User: A phenylalanine sits amid the greasy side chains of one target helix. What protein is this, and what faces it?

The target, a flavodoxin domain-containing protein from Chryseolinea, or possibly one domain of it: MNTIVVYYSFTNNNEQLAKLLQEKLKCEILKIETVRRRTALSIFLDVLFQRKPAIRPHEMAMERYDRFIFVAPVWAGRMASPLRTFLYEEKNFIVRYSFITLCGGGQDNQRWRLEKELTAILETPPENVTELWIKEVLESKNMDPTKFTTAYRVESKDFERFADKINAFIK

The starting minibinder: SSEIIKIFIAAIRKLINSDDISPEERKRAIIILDLLLSGPGDADIEEILSDETEELEEVLLLILDAVDNYDFDKN

Here is the predicted structure of the unmutated complex.
């Protein structure tokens, strides 16, 4: 099985997760880079208007991979817009895939909505959608879980609480 | 997309009325709310706010968090 981890990260949180998955799976990794840097304003507009920001070309031969693992933030219940662009551009090569995210965790039914969004773009359901909730980290530190999830920067030890979910995701 | 804008407006109103933000954050959130209520295009909003992007970063992140906690199924 030839696996690739494909990720987008705004605050390095999901970059740390993607690199952790790559290390555990001993697989290849691809960073999605936007042509124009995302800011809080551009994210706000991307969500509000459902934009597909331009991403930089990559040199990976997508037909070489049997399994795709997508890692990205969730913004307002939707996948991060740079990942949306990637999926539309590469959909013909993406047959078997899963999605994992460090996300705020504030919305009911978010996992189901993410599954529907992915299926609508890729025309096949994901094998797994796993959410790692930053609100649980904030609660463990007595921080308000409703106001700081987007700005919080995970520490490497924060991943210890998610070990069971990460191990279940990669099996 | 008009449904998404309505959700943003509702979430921003809730944020503005909370005791959990600073007076400066509330003032900036009101500016953004007034802009959305005036009938926005994305290019218009981006042009108006672009010079203040660094000053608005914290409040825009608070708004995104407020939308993340909005209950889509109850509304």
């Amino acid at each position: 099985m030839n696996t690739i981890v494909v990720y987008y990260s705004f605050t390095n949180n999901n970059e740390q997760l993607a690199k952790l998955l790559q290390e555990k799976l001993k697989c290849e990794i691809l960073k999605i880079e936007t042509v124009r840097r995302r800011t809080a304003l551009s994210i706000f507009l991307d969500v509000l208007f459902q934009r597909k920001p331009a991403i930089r070309p990559h040199e990976m031969a997508m037909e070489r991979y049997d399994r795709f693992i997508f890692v990205a933030p969730v913004w307002a219940g939707r996948m991060a817009s740079p990942l949306r662009t990637f999926l539309y551009e590469e959909k013909n090569f993406i047959v078997r895939y899963s999605f994992i995210t460090l996300c705020g965790g504030g919305q009911d039914n978010q996992r189901w909505r993410l599954e529907k969004e992915l299926t609508a773009i890729l025309e096949t359901p994901p094998e797994n959608v796993t959410e790692l909730w930053i609100k649980e980290v904030l609660e463990s530190k007595n921080m308000d879980p409703t106001k700081f999830t987007t700005a919080y920067r995970v520490e490497s030890k924060d991943f210890e609480r998610f070990a069971d979910k990460i191990n279940a995701f990669i099996k | 997309s008009s449904e998404i804008i309505k959700i943003f407006i509702a979430a921003i109103r809730k944020l503005i009325n909370s005791d959990d933000i600073s007076p400066e954050e509330r003032k900036r959130a009101i500016i953004i709310l007034d802009l959305l209520l005036s009938g926005p295009g994305d290019a218009d909003i981006e042009e108006i706010l672009s010079d203040e992007t660094e000053e608005l970063e914290e409040v825009l992140l608070l708004i995104l968090d407020a939308v993340d906690n909005y209950d889509f199924d109850k509304n």

Model: That is the target's F44, flanked by L41, I43, L45, V47 and L48. The binder surrounds it with F8, I32, L36, L60 and I63. Every structure and binding outcome here is computed, not measured.

User: Rate G41Y, E46K and D68A together as a change to the binder's binding.

Model: Very harmful, most likely. Y41 leans against the target's F49, but K46 loses the salt bridge to target R51, and A68 gives up a hydrogen bond to the backbone of target A76. Putting a positive charge near an arginine is a plausible cause, though this trial cannot separate the edits. The starting design remains the running best.

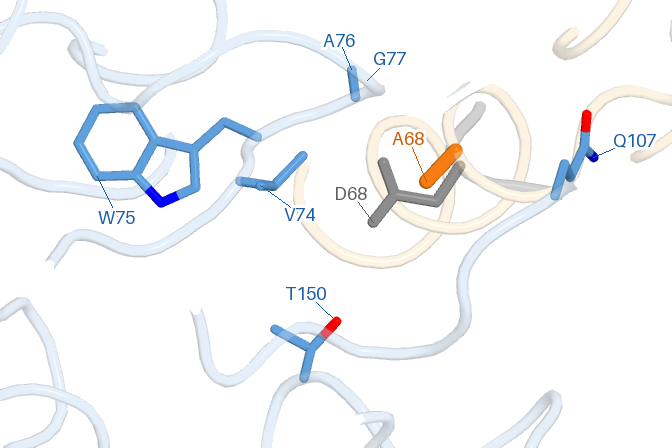
D68A near target A76, G77 and Q107, with the old side chain gray, the new one orange and target residues blue. Throughout, dashed lines are the polar contacts of just the one model drawn; some don't hold up in repeat predictions, and the text doesn't count them.

User: Would the binder bind better or worse after F72D?

Model: Neither; it is predicted to be similar. F72, on the binder's fourth helix, rests against target Q107, while the aspartate finds no lasting partner. That ring seems to contribute little here, and the edit is not kept.

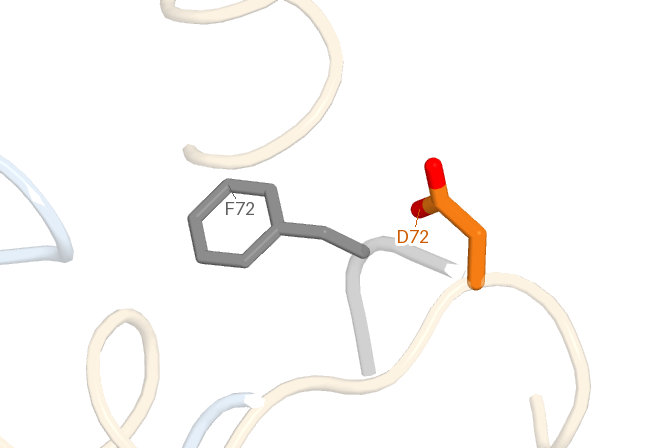
F72D, with the old binder laid onto the new pose and no target residue close enough to draw.

User: Do D68G and D71E make this a better binder?

Model: Yes, they are predicted to. D71 sits near the like charge of target D108, whereas the longer E71 forms salt bridges with target R78 and R113. G68 gives up the hydrogen bond to A76, and binder L64 now reaches target F44 and V47. Trading repulsion for attraction probably helps, but neither edit is tested alone. Both enter the running best.

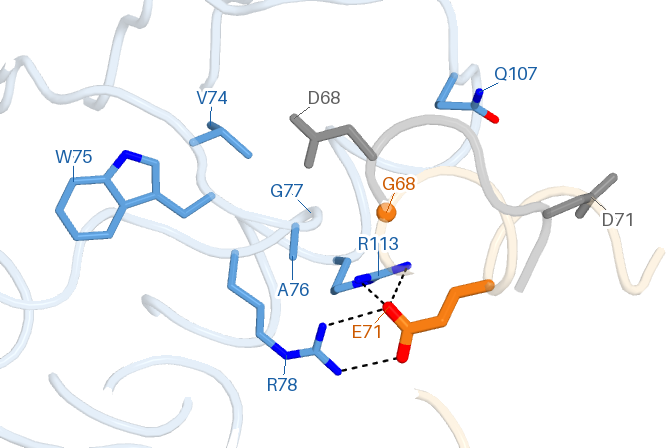
D68G and D71E near target A76, G77, R78 and R113.

User: On this design, does F72D improve binding, or is it a liability?

Model: It improves predicted binding. F72 now lies against target Q107, N109, Q110 and R113. D72 hydrogen-bonds to the backbone of D108, N109 and Q110 and takes over the R113 salt bridge from E71. A carboxylate suits the backbone NH groups exposed where a helix begins. The earlier edits apparently bring this position within reach of them, which would explain why the same edit did nothing before. D72 is kept.

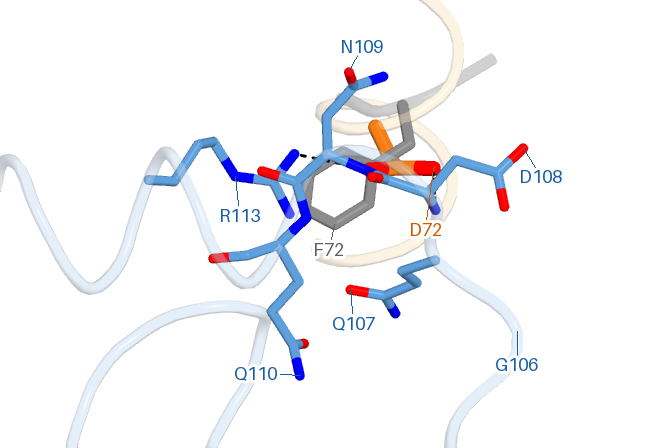
F72D beside target Q107, D108, N109, Q110 and R113.

User: How do I4M, D42P and L60F change affinity for the target?

Model: They probably leave it unchanged. M4, on the first helix, trades target L48 for R78 while staying against Q50. P42 loses the salt bridge to target R51, and F60 meets the same A40, L41 and F44 as the leucine. Small effects could be cancelling, and none of the edits is kept.

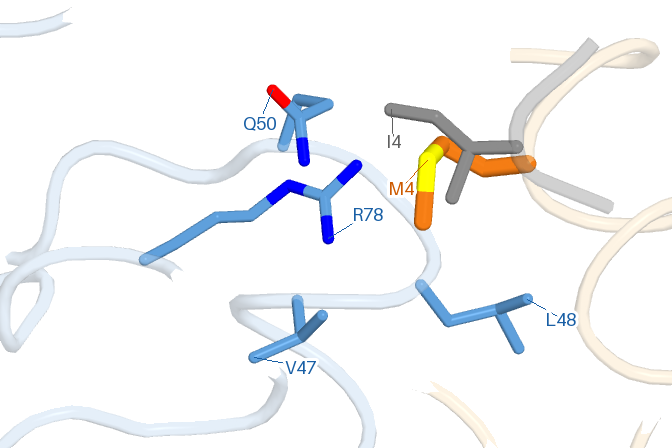
I4M among target V47, L48, Q50 and R78.

User: Rate F8H combined with D42P and L60F.

Model: Very harmful, most likely. F8, on the first helix, covers target F44, V47 and L48. H8 loses F44, as does binder L64. P42 and F60 keep the partners they had in the previous trial, where they were tolerated, so suspicion falls on the histidine, a smaller, more polar ring on a greasy patch. It is not isolated, since I4M is also absent. The running best stands.

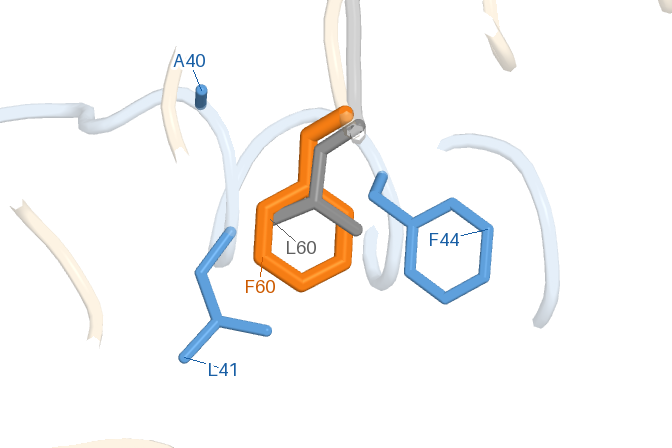
L60F against target A40, L41 and F44.

User: Would the binder bind better or worse after D42P alone?

Model: Neither; the prediction is about the same. At the start of the third helix, proline keeps the contact with target F49 but loses the salt bridge to R51. That bridge seems dispensable, perhaps because binder E46 also pairs with R51. D42 stays.

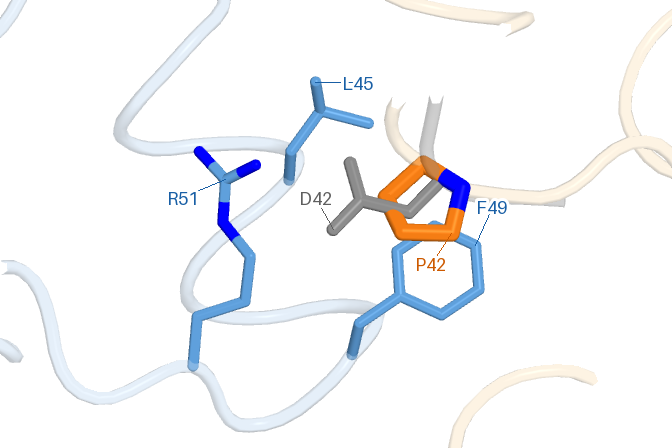
D42P near target L45, F49 and R51.

User: Does V67I make this a better binder?

Model: No, a worse one by prediction. Both side chains touch target A76 from the fourth helix, so the contacts do not explain the drop. There may be little room for an extra methyl group. V67 stays.

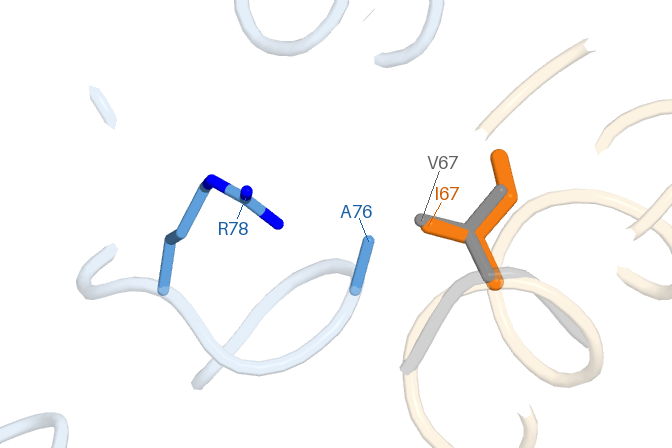
V67I beside target A76 and R78.

User: Do I4M, L49F and L61F improve binding, or are they a liability?

Model: They improve predicted binding. L61 touches only target A40, while F61 spreads over F10, A40, I43 and T150. Binder F49 keeps the leucine's contact with target L41, and M4 again swaps L48 for R78. Binder E52 also gains hydrogen bonds to target T39 and the L41 backbone. Burying more nonpolar surface under F61 is an appealing explanation, but no variant isolates it. All three edits join the running best.

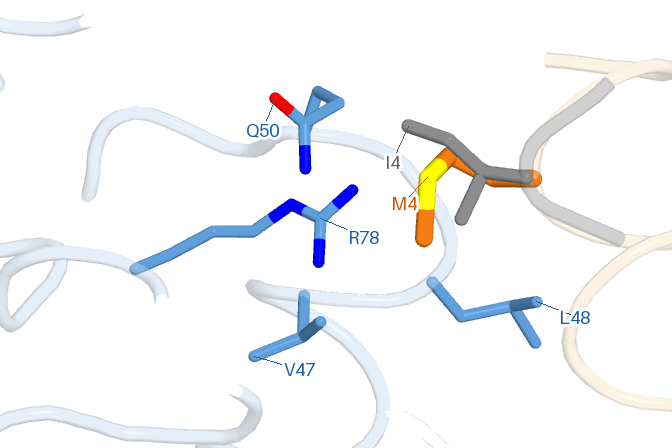
I4M near target V47, L48, Q50 and R78.

User: How does L60A change affinity for the target?

Model: It probably lowers it sharply. L60, on the fourth helix, fits against target A40, L41 and F44. Alanine no longer reaches L41, and more distant contacts slip too, including binder I5 with target L48. With phenylalanine tolerated earlier, this position seems to need hydrophobic bulk. L60 stays.

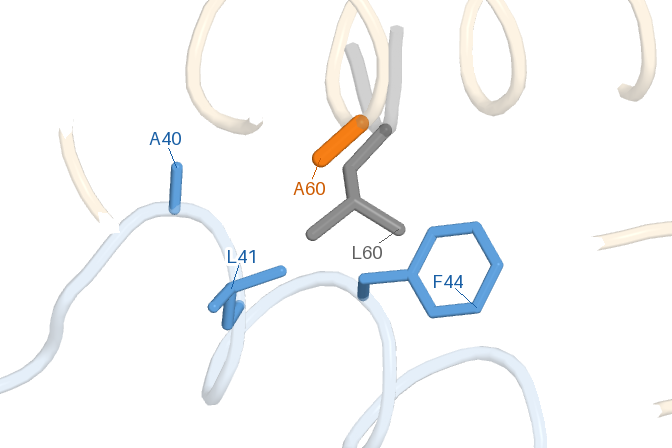
L60A facing target A40, L41 and F44.

User: Rate I63Y and L64M as a pair.

Model: Very harmful, most likely. In the running best, I63 touches target F44, and L64 touches F44, V47 and A76. The variant cannot be placed reliably on the target, so its contacts are unknown. A bulky tyrosine or a flexible methionine may spoil the fit around F44. Neither is kept.

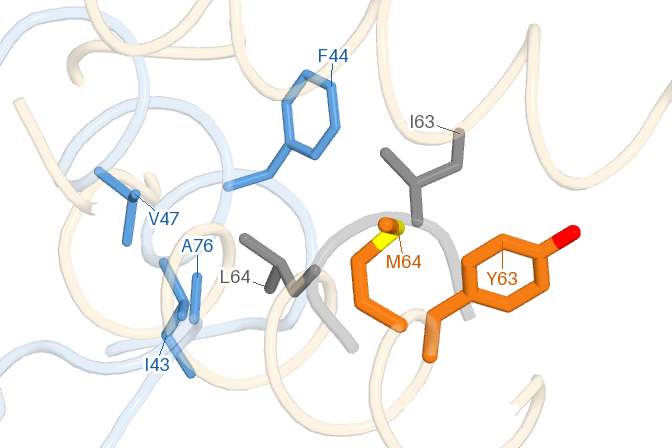
L64M and I63Y, laid onto the earlier design's pose, near target I43, F44, V47 and A76.

User: Would the binder bind better or worse after F61M, L64F and V67D?

Model: Much worse, the prediction suggests, and again the binding arrangement is too uncertain to read. These edits remove the ring over target F10 and I43, enlarge the side chain beside F44 and V47, and put a charge where valine meets A76. Any of them could be responsible, and all are dropped.

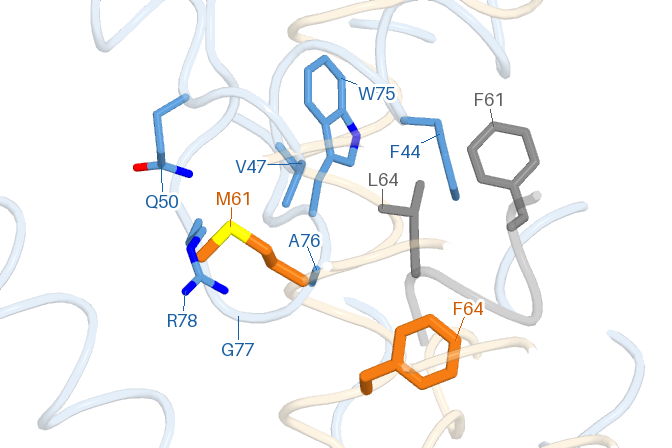
L64F and F61M, laid onto the earlier design's pose, with target F44, V47, W75 and A76.

User: Do I45F, F49Q and L60F make this a better binder?

Model: No, the predicted binding is weaker. On the third helix, I45 touches target L45 and F49, while F45 shifts to L41, F44, L45 and L48. Q49 puts a polar group against target L41, and F60 keeps the leucine's partners. Binder I5, D42 and E46 lose contacts with target leucines, so the larger ring may be displacing its neighbours, though the glutamine could also be to blame. The running best is unchanged.

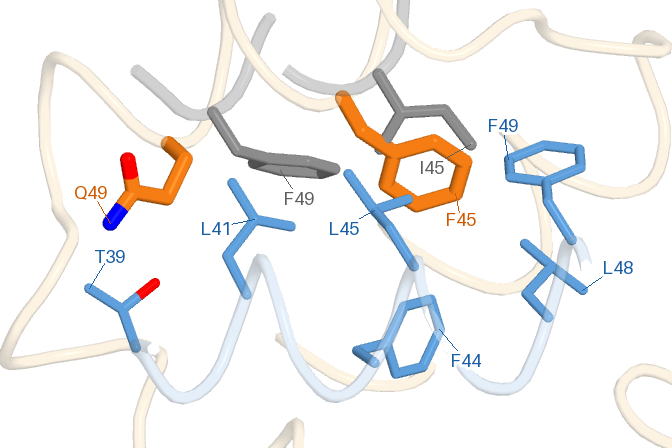
I45F and F49Q along target L41, F44, L45, L48 and F49.

User: Do S1T and E52Q improve binding, or are they a liability?

Model: Neither; they are predicted to be neutral. Position 1 only grazes target L48 and F49 either way. In the loop after the third helix, Q52 lets go of the hydrogen bonds E52 makes to target T39 and the L41 backbone, which suggests they add little. Neither edit is kept.

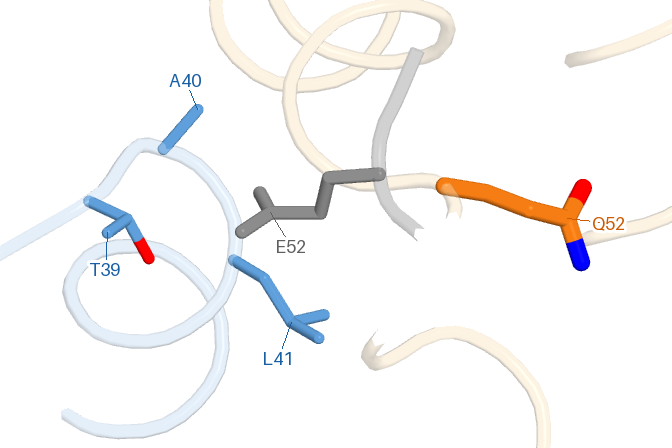
E52Q near target T39, A40 and L41.

User: How do E52R, E57D and N75Y change affinity for the target?

Model: They probably leave it about the same. R52 still hydrogen-bonds to target T39 despite the reversed charge, and D57 touches A40 as E57 does. At the binder's tail, Y75 lies against target N109, W112 and R113, which the asparagine hardly reaches. These edge contacts may be too exposed to matter, and the edits are set aside.

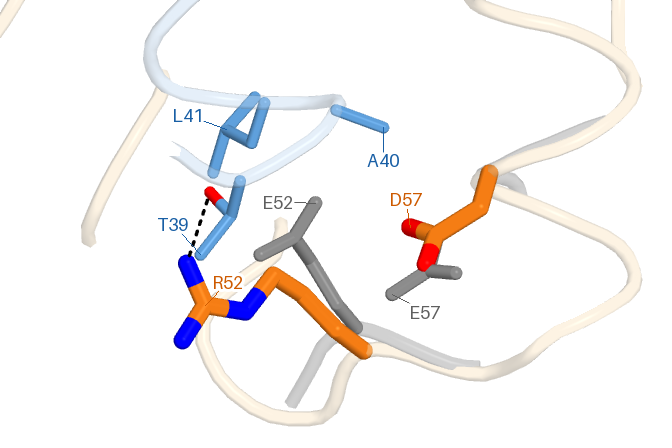
E52R and E57D beside target T39, A40 and L41.

User: Rate N69D as a change to the binder's binding.

Model: Neutral, most likely. From the fourth helix, either side chain hydrogen-bonds to target Q107, and the added charge finds no new partner. N69 stays.

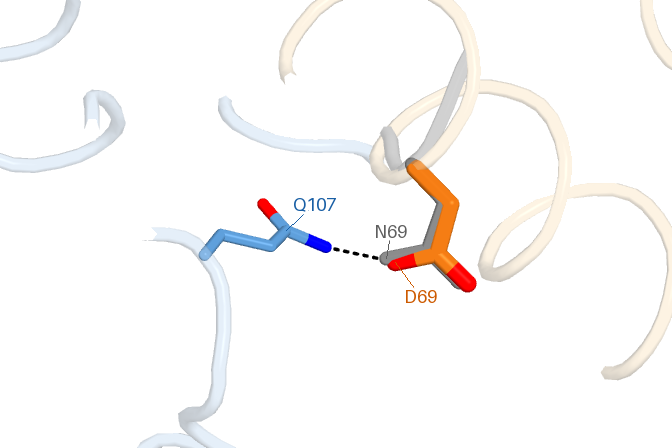
N69D next to target Q107.

User: Would the binder bind better or worse after N69E and N75I?

Model: Neither; it should be similar, by prediction. E69 loses the hydrogen bond to target Q107, while I75 settles against N109, W112 and R113. The two could offset each other, but earlier edits at both positions also suggest that they matter little. Neither is kept.

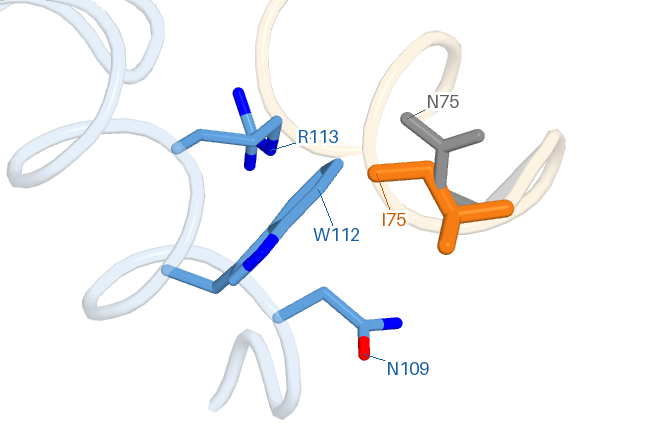
N75I against target N109, W112 and R113.

User: Which design comes out best overall?

Model: The one carrying I4M, L49F, L61F, D68G, D71E and F72D. It is predicted to bind far better than the start, with a confidently modelled interface.

Its sequence: SSEMIKIFIAAIRKLINSDDISPEERKRAIIILDLLLSGPGDADIEEIFSDETEELEEVLFLILDAVGNYEDDKN

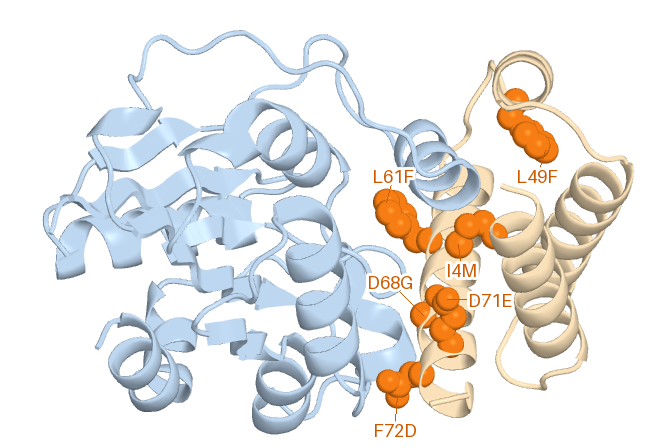
The final complex, with the target pale blue, the binder pale orange and side chains that differ from the start as orange spheres.

User: What does this target want from a binder?

Model: The predictions favor a close hydrophobic fit around target F44 and its helix. Binder F8, L60, I63 and L64 supply it, with I45 and F49 alongside and F61 extending toward target F10 and I43. The evidence is clearest at 60, which seems to need a large nonpolar side chain, and at 67, where valine does better than isoleucine.

They also favor acidic side chains at the polar end of the site. E71, introduced with G68, pairs with target R78, and once those two are present, D72 engages R113 and the backbone from D108 to Q110. Binder positions 1, 42, 52, 57, 69 and 75 look tolerant.

The predictions argue against shrinking L60 or enlarging V67. With less certainty, because the edits come in groups, they also disfavor polar replacements for the binder's F8, F49 or V67, bulky rings at 45, 63 or 64, and a positive charge at 46 facing target R51.